Side-chain replacements in a nanobody against a Peronosporaceae protein

The target is a fungal-type protein kinase domain-containing protein from Peronosporaceae.

Target sequence, possibly a single domain: MESLQDIVVEGVTAFVEPPAKNYRYVIELKSSKMSIWIEDRTSKKQWFKGGMVKTDYVSSANAIADASERDYVKCFQDMLDCKLDDSNDVHRKLFPIQGGGVRLELGVAVRVLRATRLVTYTFDLDPVSVERLDILESKLRDQQEELEKLRGEVQDCGAPLLC

Starting nanobody, numbered sequentially along the chain: QVQLVETGGGLVQPGGSLRLSCTASGFTISYSFMNWVRQAPGKGLEWLSLIFGEGGYISYADSVKGRFTISRDNAKNTLYLQMNSLQPDDTAVYFCARGSYYYPSSSVRRLEHWGQGTQVTVSS

A model of the two together, with the target as the first chain:
């Protein structure tokens, strides 16, 4: 039962502020409870919020008609994955709050008749304590991913480009 | 510097209850993924439960769901496991452990700081 509705989505995103910083995210829906995890790929600081039921993130102001929890997770993934430019109506922010946490805001401008309304979803994520060894392991993983990407490019050419 | 100390183990009859405590020093438990794990005689490690945050994120293994309750007291920096309806196959050494990253671990290989454990014996 829960495996039919359960999903995990992940990716890398950036925010308008601060510019030029990349974040890894994971959104998981399990047993109708949603969690969001975010990692700053430079500092390896992490934030997490779990155990969210639909009423924790949906209100009358932002509800999508007939949307399931799974639909919302896919919507949030789309908002995190879309390109940051003026040609789309998606809005996303990540900013610090008291206690070392962060607030994630995901939004979209929606045309309703002749009016434009901003539909916003807000998540307050708690800081996760991270050990130095975990930081080093995460950085190593990022470097291994980059090396595998480069190895694929070299193998596709059929000859070494550089030594 | 990081230390975890489990207490509250002992001998209990089948159907009985026991509450384990895990006192942490050197870090604040509310910002860590805190876990209970057990090891029965001659068996491998079995993950039981985790808690993170102000109590908003809790997970249990199917084998203990409904019988065990994880909780914490942030003022005392102490993690608890309330165990009810105990049976002989719950006999094990019980450990608390700190998780090192988001993925709540059914994998005990990602738990870094462990206590020494406390023995729970369920027998008639």

All structures and binding outcomes here come from computed models of the complex, and none has been measured.

1. The starting nanobody is the reference for the first candidate, Y31N+R98K+Y102M. In CDR1, Tyr31 touches target Pro127 and Ser129. In CDR3, Arg98 forms a salt bridge with target Glu131, while Tyr102 meets target Glu28, Trp37 and Phe48. Predicted binding is about the same. Asn31 keeps the backbone hydrogen bond to Ser129 and Lys98 keeps the salt bridge. Met102 makes only glancing contact, suggesting that the ring it replaces is dispensable.

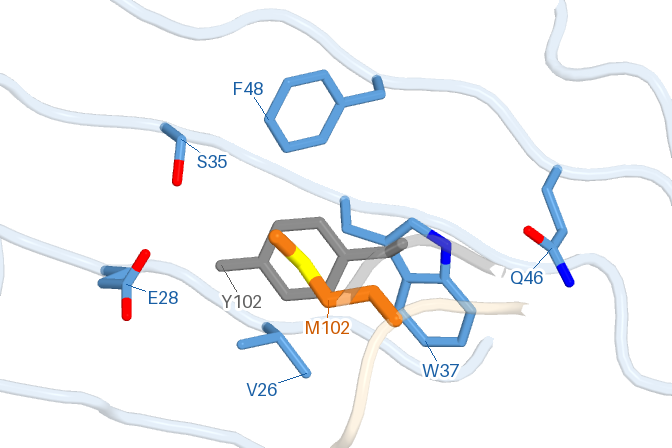
Y102M near target Glu28, Trp37 and Phe48, with the old side chain gray, the new one orange and target residues blue. Each close-up shows one of several predicted models, with close polar atoms joined by dashes; the discussion ignores those that don't recur across predictions.

2. Y31D+R110W alters Tyr31 again, along with CDR3 Arg110, which pairs with Glu137 on a target helix but lies near the like-charged target Arg141. The combination is predicted to be neutral. Asp31 retains the backbone bond, and Trp110 rests against Arg141. Relief of repulsion may offset the lost salt bridge.

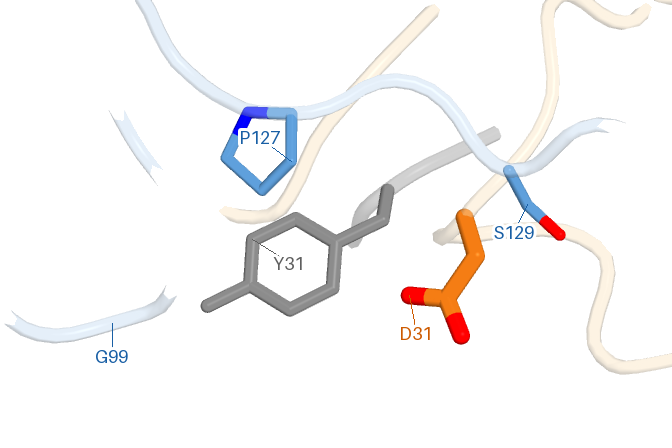
Y31D beside target Gly99, Pro127 and Ser129.

3. In Y31H+F33M, the second replacement removes a CDR1 ring that lies against target Phe48 and Val128. Predicted binding is far weaker, and the model cannot place the nanobody reliably. Since position 31 has tolerated other residues, loss of Phe33 is the likelier cause.

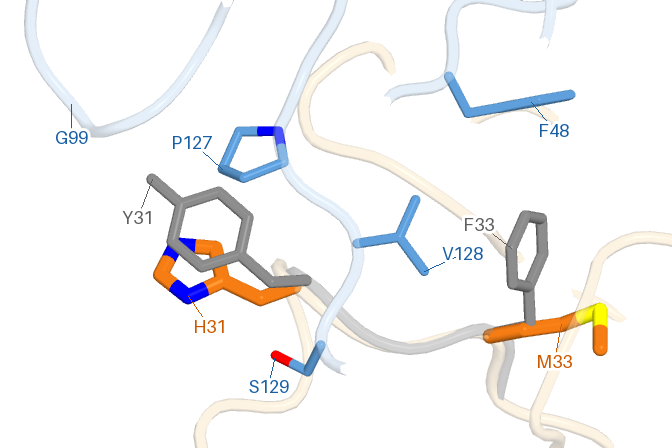
Y31H+F33M laid onto the reference pose, with target Phe48, Pro127 and Val128.

4. F52V+R98K+Y102M repeats the CDR3 replacements of candidate 1 and shrinks CDR2 Phe52, which touches target Phe48, Asp126 and Val128. This is a much poorer predicted binder, with no dependable docking geometry. The repeated replacements were tolerated earlier, so valine probably fails to fill the space left by the ring.

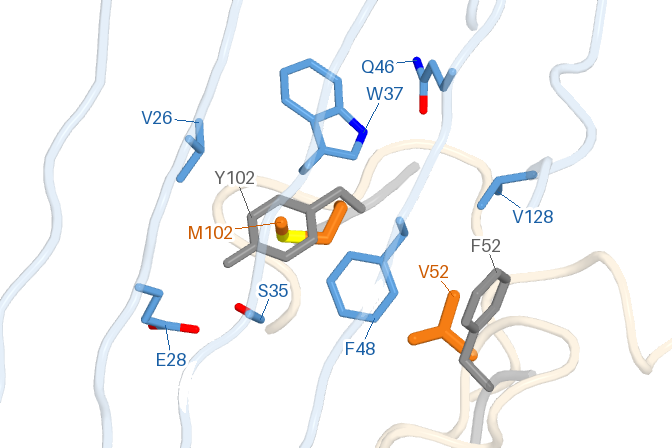
F52V+Y102M with target Trp37, Phe48 and Val128.

5. Y31E+F52Y puts an acid where Tyr31 meets target Pro127 and adds a hydroxyl to the ring contacting target Phe48. Predicted affinity is far lower, and the binding mode is uncertain. Aspartate was accepted at 31, which hints that the largely nonpolar site around position 52 cannot accommodate the hydroxyl.

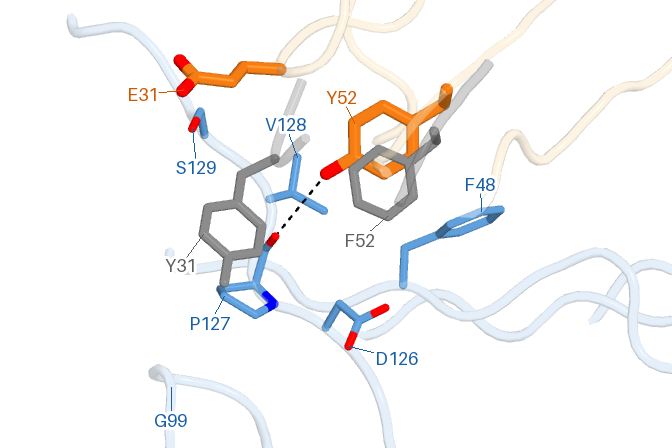
Y31E+F52Y near target Phe48, Asp126 and Pro127.

6. G56N+Y102F changes CDR2 Gly56, which grazes target Gly50 and Gly51, and removes the hydroxyl of Tyr102, a hydrogen-bond partner of target Glu28. Predicted affinity is essentially unchanged. Asn56 bonds to the Gly50 backbone, while Phe102 has no lasting contact, again suggesting that position 102 contributes little.

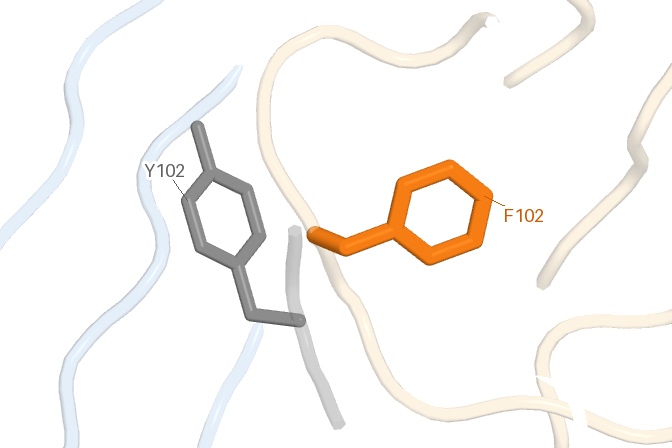
Y102F, with the reference laid onto the candidate's pose and no target residue close enough to draw.

7. Y57Q+H113R replaces CDR2 Tyr57, which covers Phe48 and Gly50 on a target strand, and CDR3 His113, which brushes target Glu131. By the model, this candidate is less likely to bind. No clear pose emerges. Lost aromatic packing is a plausible cause, though the arginine may contribute.

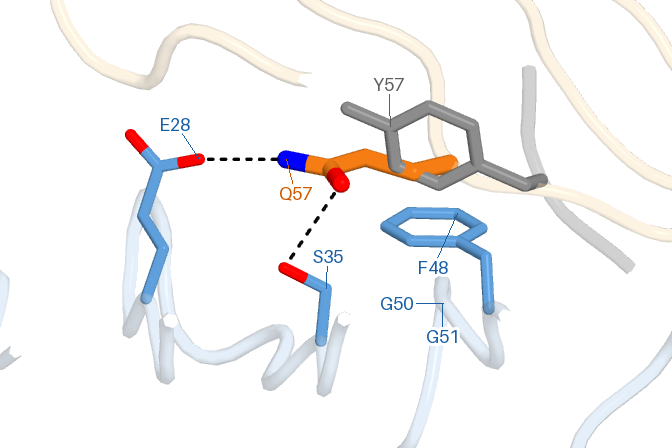
Y57Q beside target Ser35, Phe48 and Gly50.

8. F33M+Y102A removes two rings that both touch target Phe48. The pair is predicted to be deleterious and leaves the complex poorly defined. Methionine at 33 is shared with candidate 3, supporting the inference that a flexible chain substitutes badly for this flat ring.

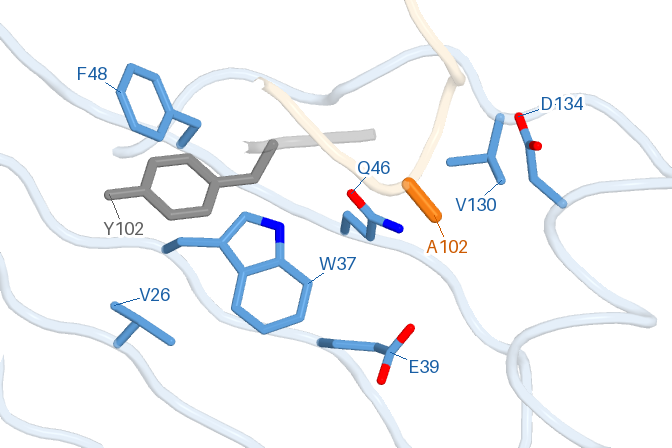
Y102A laid onto the reference pose, near target Trp37 and Phe48.

9. Y31D+F33D+S100Y places acids at the CDR1 contacts with target Pro127 and Phe48, and enlarges CDR3 Ser100, which hydrogen-bonds to target Asp134. Predicted binding is much weaker, with no trustworthy pose. Burying a charge at 33 is probably costly, and Tyr100 may add crowding.

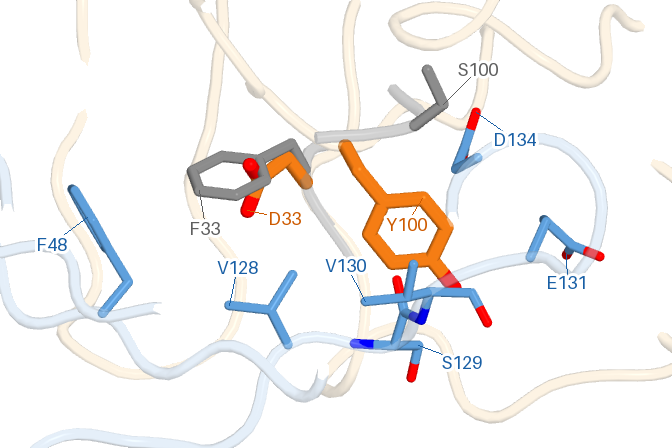
F33D+S100Y laid onto the reference pose, with target Phe48, Val128 and Asp134.

10. S32D+F52T+Y57L changes CDR1 Ser32, lightly in contact with target Ser129, and both CDR2 rings around target Phe48. The candidate is far less likely to bind, by the model. Its contacts cannot be assigned, but the result fits a need for aromatic packing here.

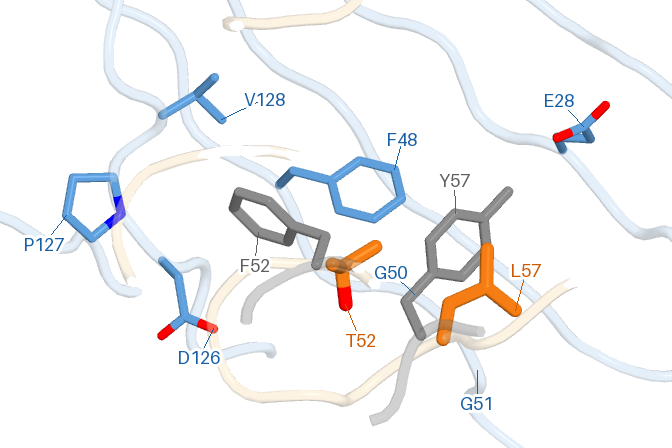
F52T+Y57L laid onto the reference pose, with target Phe48, Gly50 and Val128.

11. Y31V+G53T introduces branched side chains at Tyr31, next to target Pro127, and CDR2 Gly53, which just reaches target Asp126. Predicted affinity is much lower, and the placement is unreliable. Threonine may not fit where glycine does, although its effect cannot be separated from that of valine.

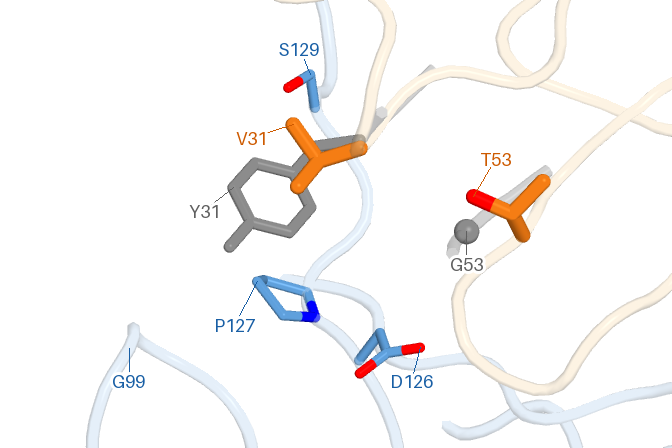
Y31V+G53T laid onto the reference pose, near target Asp126, Pro127 and Ser129.

12. S107N+R110K+E112H lies wholly in CDR3. Ser107 has no stable contact, Arg110 sits by target Glu137 and Arg141, and Glu112 faces the like charge of target Asp134. This is a far better predicted binder and becomes the reference. His112 hydrogen-bonds to Asp134 and lies against target Glu131 and Leu133, Lys110 touches Glu137, and Asn107 remains free. Removing an acid from beside this acidic helix is the likeliest explanation, though no replacement is tested alone.

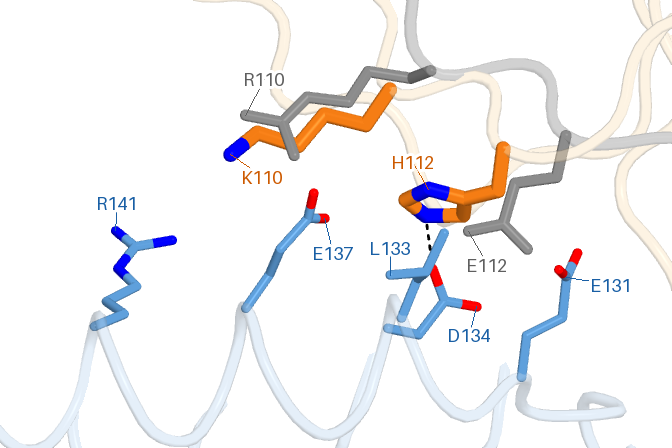
R110K+E112H with target Glu131, Asp134, Glu137 and Arg141.

13. I29F+H113S changes CDR1 Ile29, which has no regular target partner, and His113, now hydrogen-bonded to target Glu131. Predicted binding is stronger, and both replacements are carried forward. Ser113 keeps the bond, and Phe29 gains no partner. These contacts do not explain the gain, which may be indirect: binder His112, for example, adds a bond to target Glu137.

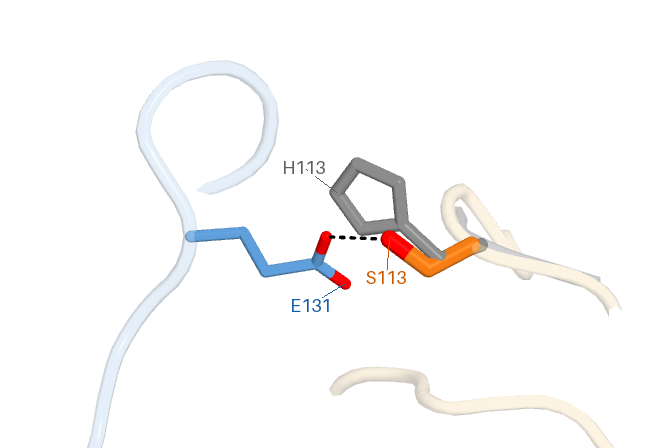
H113S beside target Glu131.

14. Y31V+G56H+S113K replaces Tyr31, now lying along target Asp126, Pro127 and Val128, together with Gly56 near target Gly50 and Ser113 at target Glu131. The set is predicted to be strongly deleterious. Val31 keeps only the backbone bond, His56 makes scant contact, and Lys113 touches Glu131 without the hydrogen bond. Valine may suit position 31 poorly, but lost packing alone is an incomplete explanation, since Asp31 also lacked it in candidate 2.

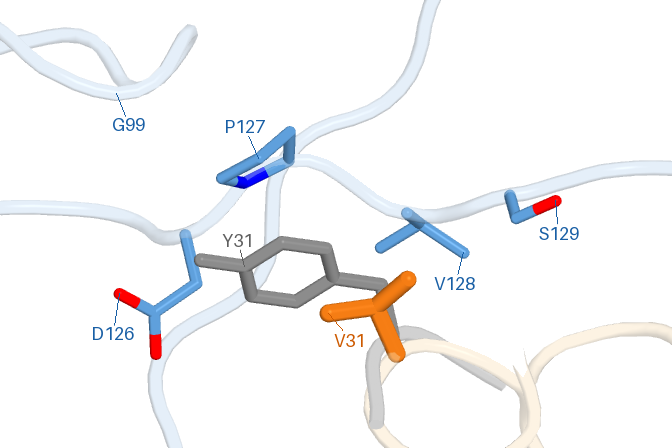
Y31V with target Asp126, Pro127, Val128 and Ser129.

15. R98N+Y102P removes two large CDR3 side chains. In the reference, Arg98 contacts target Ser129 and Glu131, and Tyr102 reaches target Glu10, Arg24, Val26, Trp37 and Arg141. Predicted affinity is higher, making this the new reference. Neither new residue holds a contact, but binder Tyr103 settles against Trp37, Pro104 reaches target Val8, and Ser100 regains its bond to target Asp134. Proline restricts the backbone and may help reshape the loop, although Asn98 could also matter.

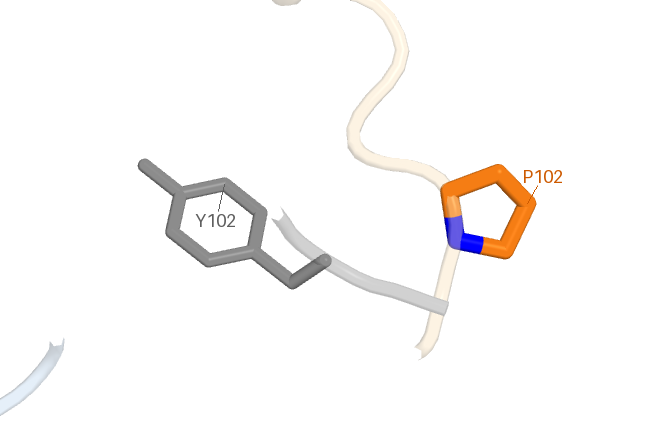
Y102P, with the earlier binder laid onto the candidate's pose and no target residue within drawing range.

16. F33Y+F52L modifies the two rings that share target Phe48 and Val128. Predicted binding is far weaker, and the model finds no convincing arrangement. Even these conservative replacements are not tolerated together, suggesting that the patch selects for shape as well as hydrophobicity.

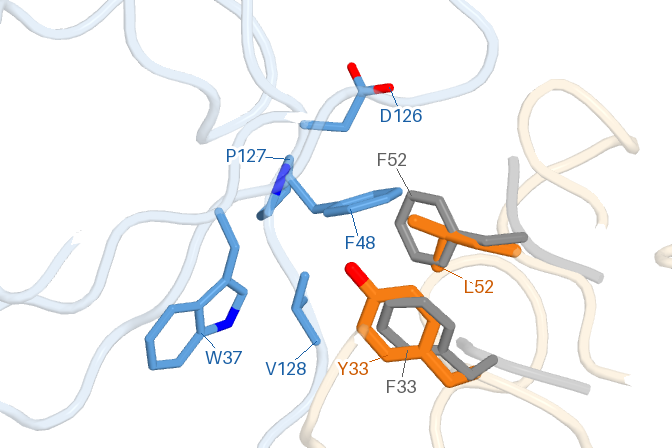
F33Y+F52L near target Phe48, Asp126 and Val128.

17. Y31V+F52H+Y103M replaces Tyr31 at target Pro127 and Val128, Phe52 at target Phe48, Asp126 and Val128, and CDR3 Tyr103 at target Val26 and Trp37. The result is a poorer predicted binder. Val31 touches only Asp126, His52 only Phe48, and Met103 only Trp37. Thinner packing at any of these sites could be responsible, as could the lost backbone bond to target Ser129.

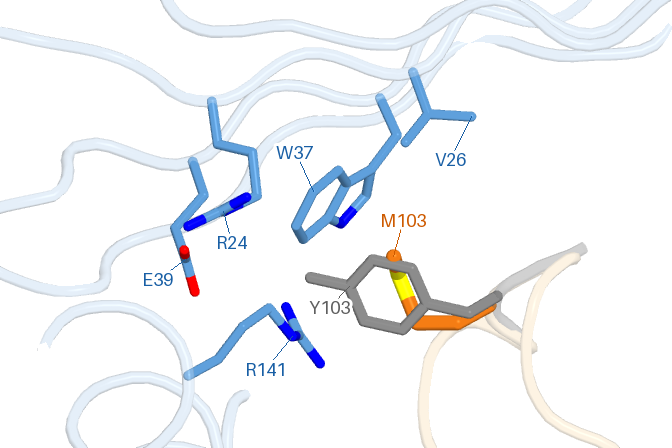
Y103M beside target Arg24, Val26 and Trp37.

The best design overall is candidate 15, which carries I29F+R98N+Y102P+S107N+R110K+E112H+H113S. It is a far better predicted binder than the starting nanobody, and its interface is modelled with confidence.

Final sequence: QVQLVETGGGLVQPGGSLRLSCTASGFTFSYSFMNWVRQAPGKGLEWLSLIFGEGGYISYADSVKGRFTISRDNAKNTLYLQMNSLQPDDTAVYFCANGSYPYPSSNVRKLHSWGQGTQVTVSS

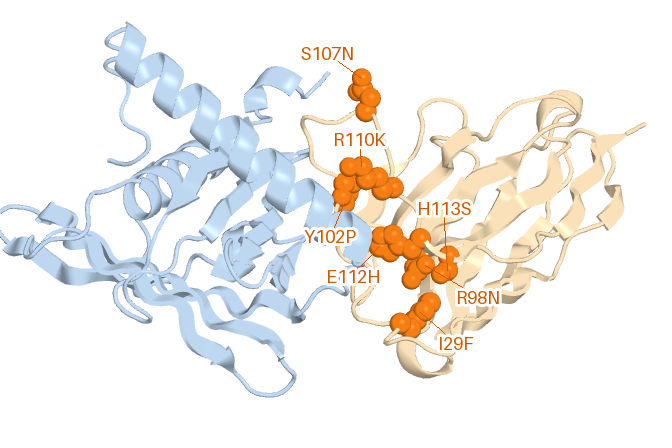
The whole final complex, with the target pale blue, the binder pale orange and side chains that differ from the start as orange spheres.

The predictions favor an aromatic cluster around target Phe48, with phenylalanine at binder positions 33 and 52 and tyrosine at 57. Binder Tyr101, Tyr103 and Pro104 extend the packing across the target strands bearing Val8, Val26 and Trp37, while Asn98 and Pro102 need no direct contact. Position 31 supplies a backbone hydrogen bond to target Ser129, with tyrosine adding packing. Along the target's acidic helix, the models prefer hydrogen-bonding Ser100 and His112 opposite target Asp134, and a positive Lys110 forming a salt bridge with target Glu137.

The choices to avoid are smaller or more polar residues at binder positions 33, 52 and 57, an acid at 112, and probably valine at 31. Because every candidate combines replacements, each of these preferences remains an inference.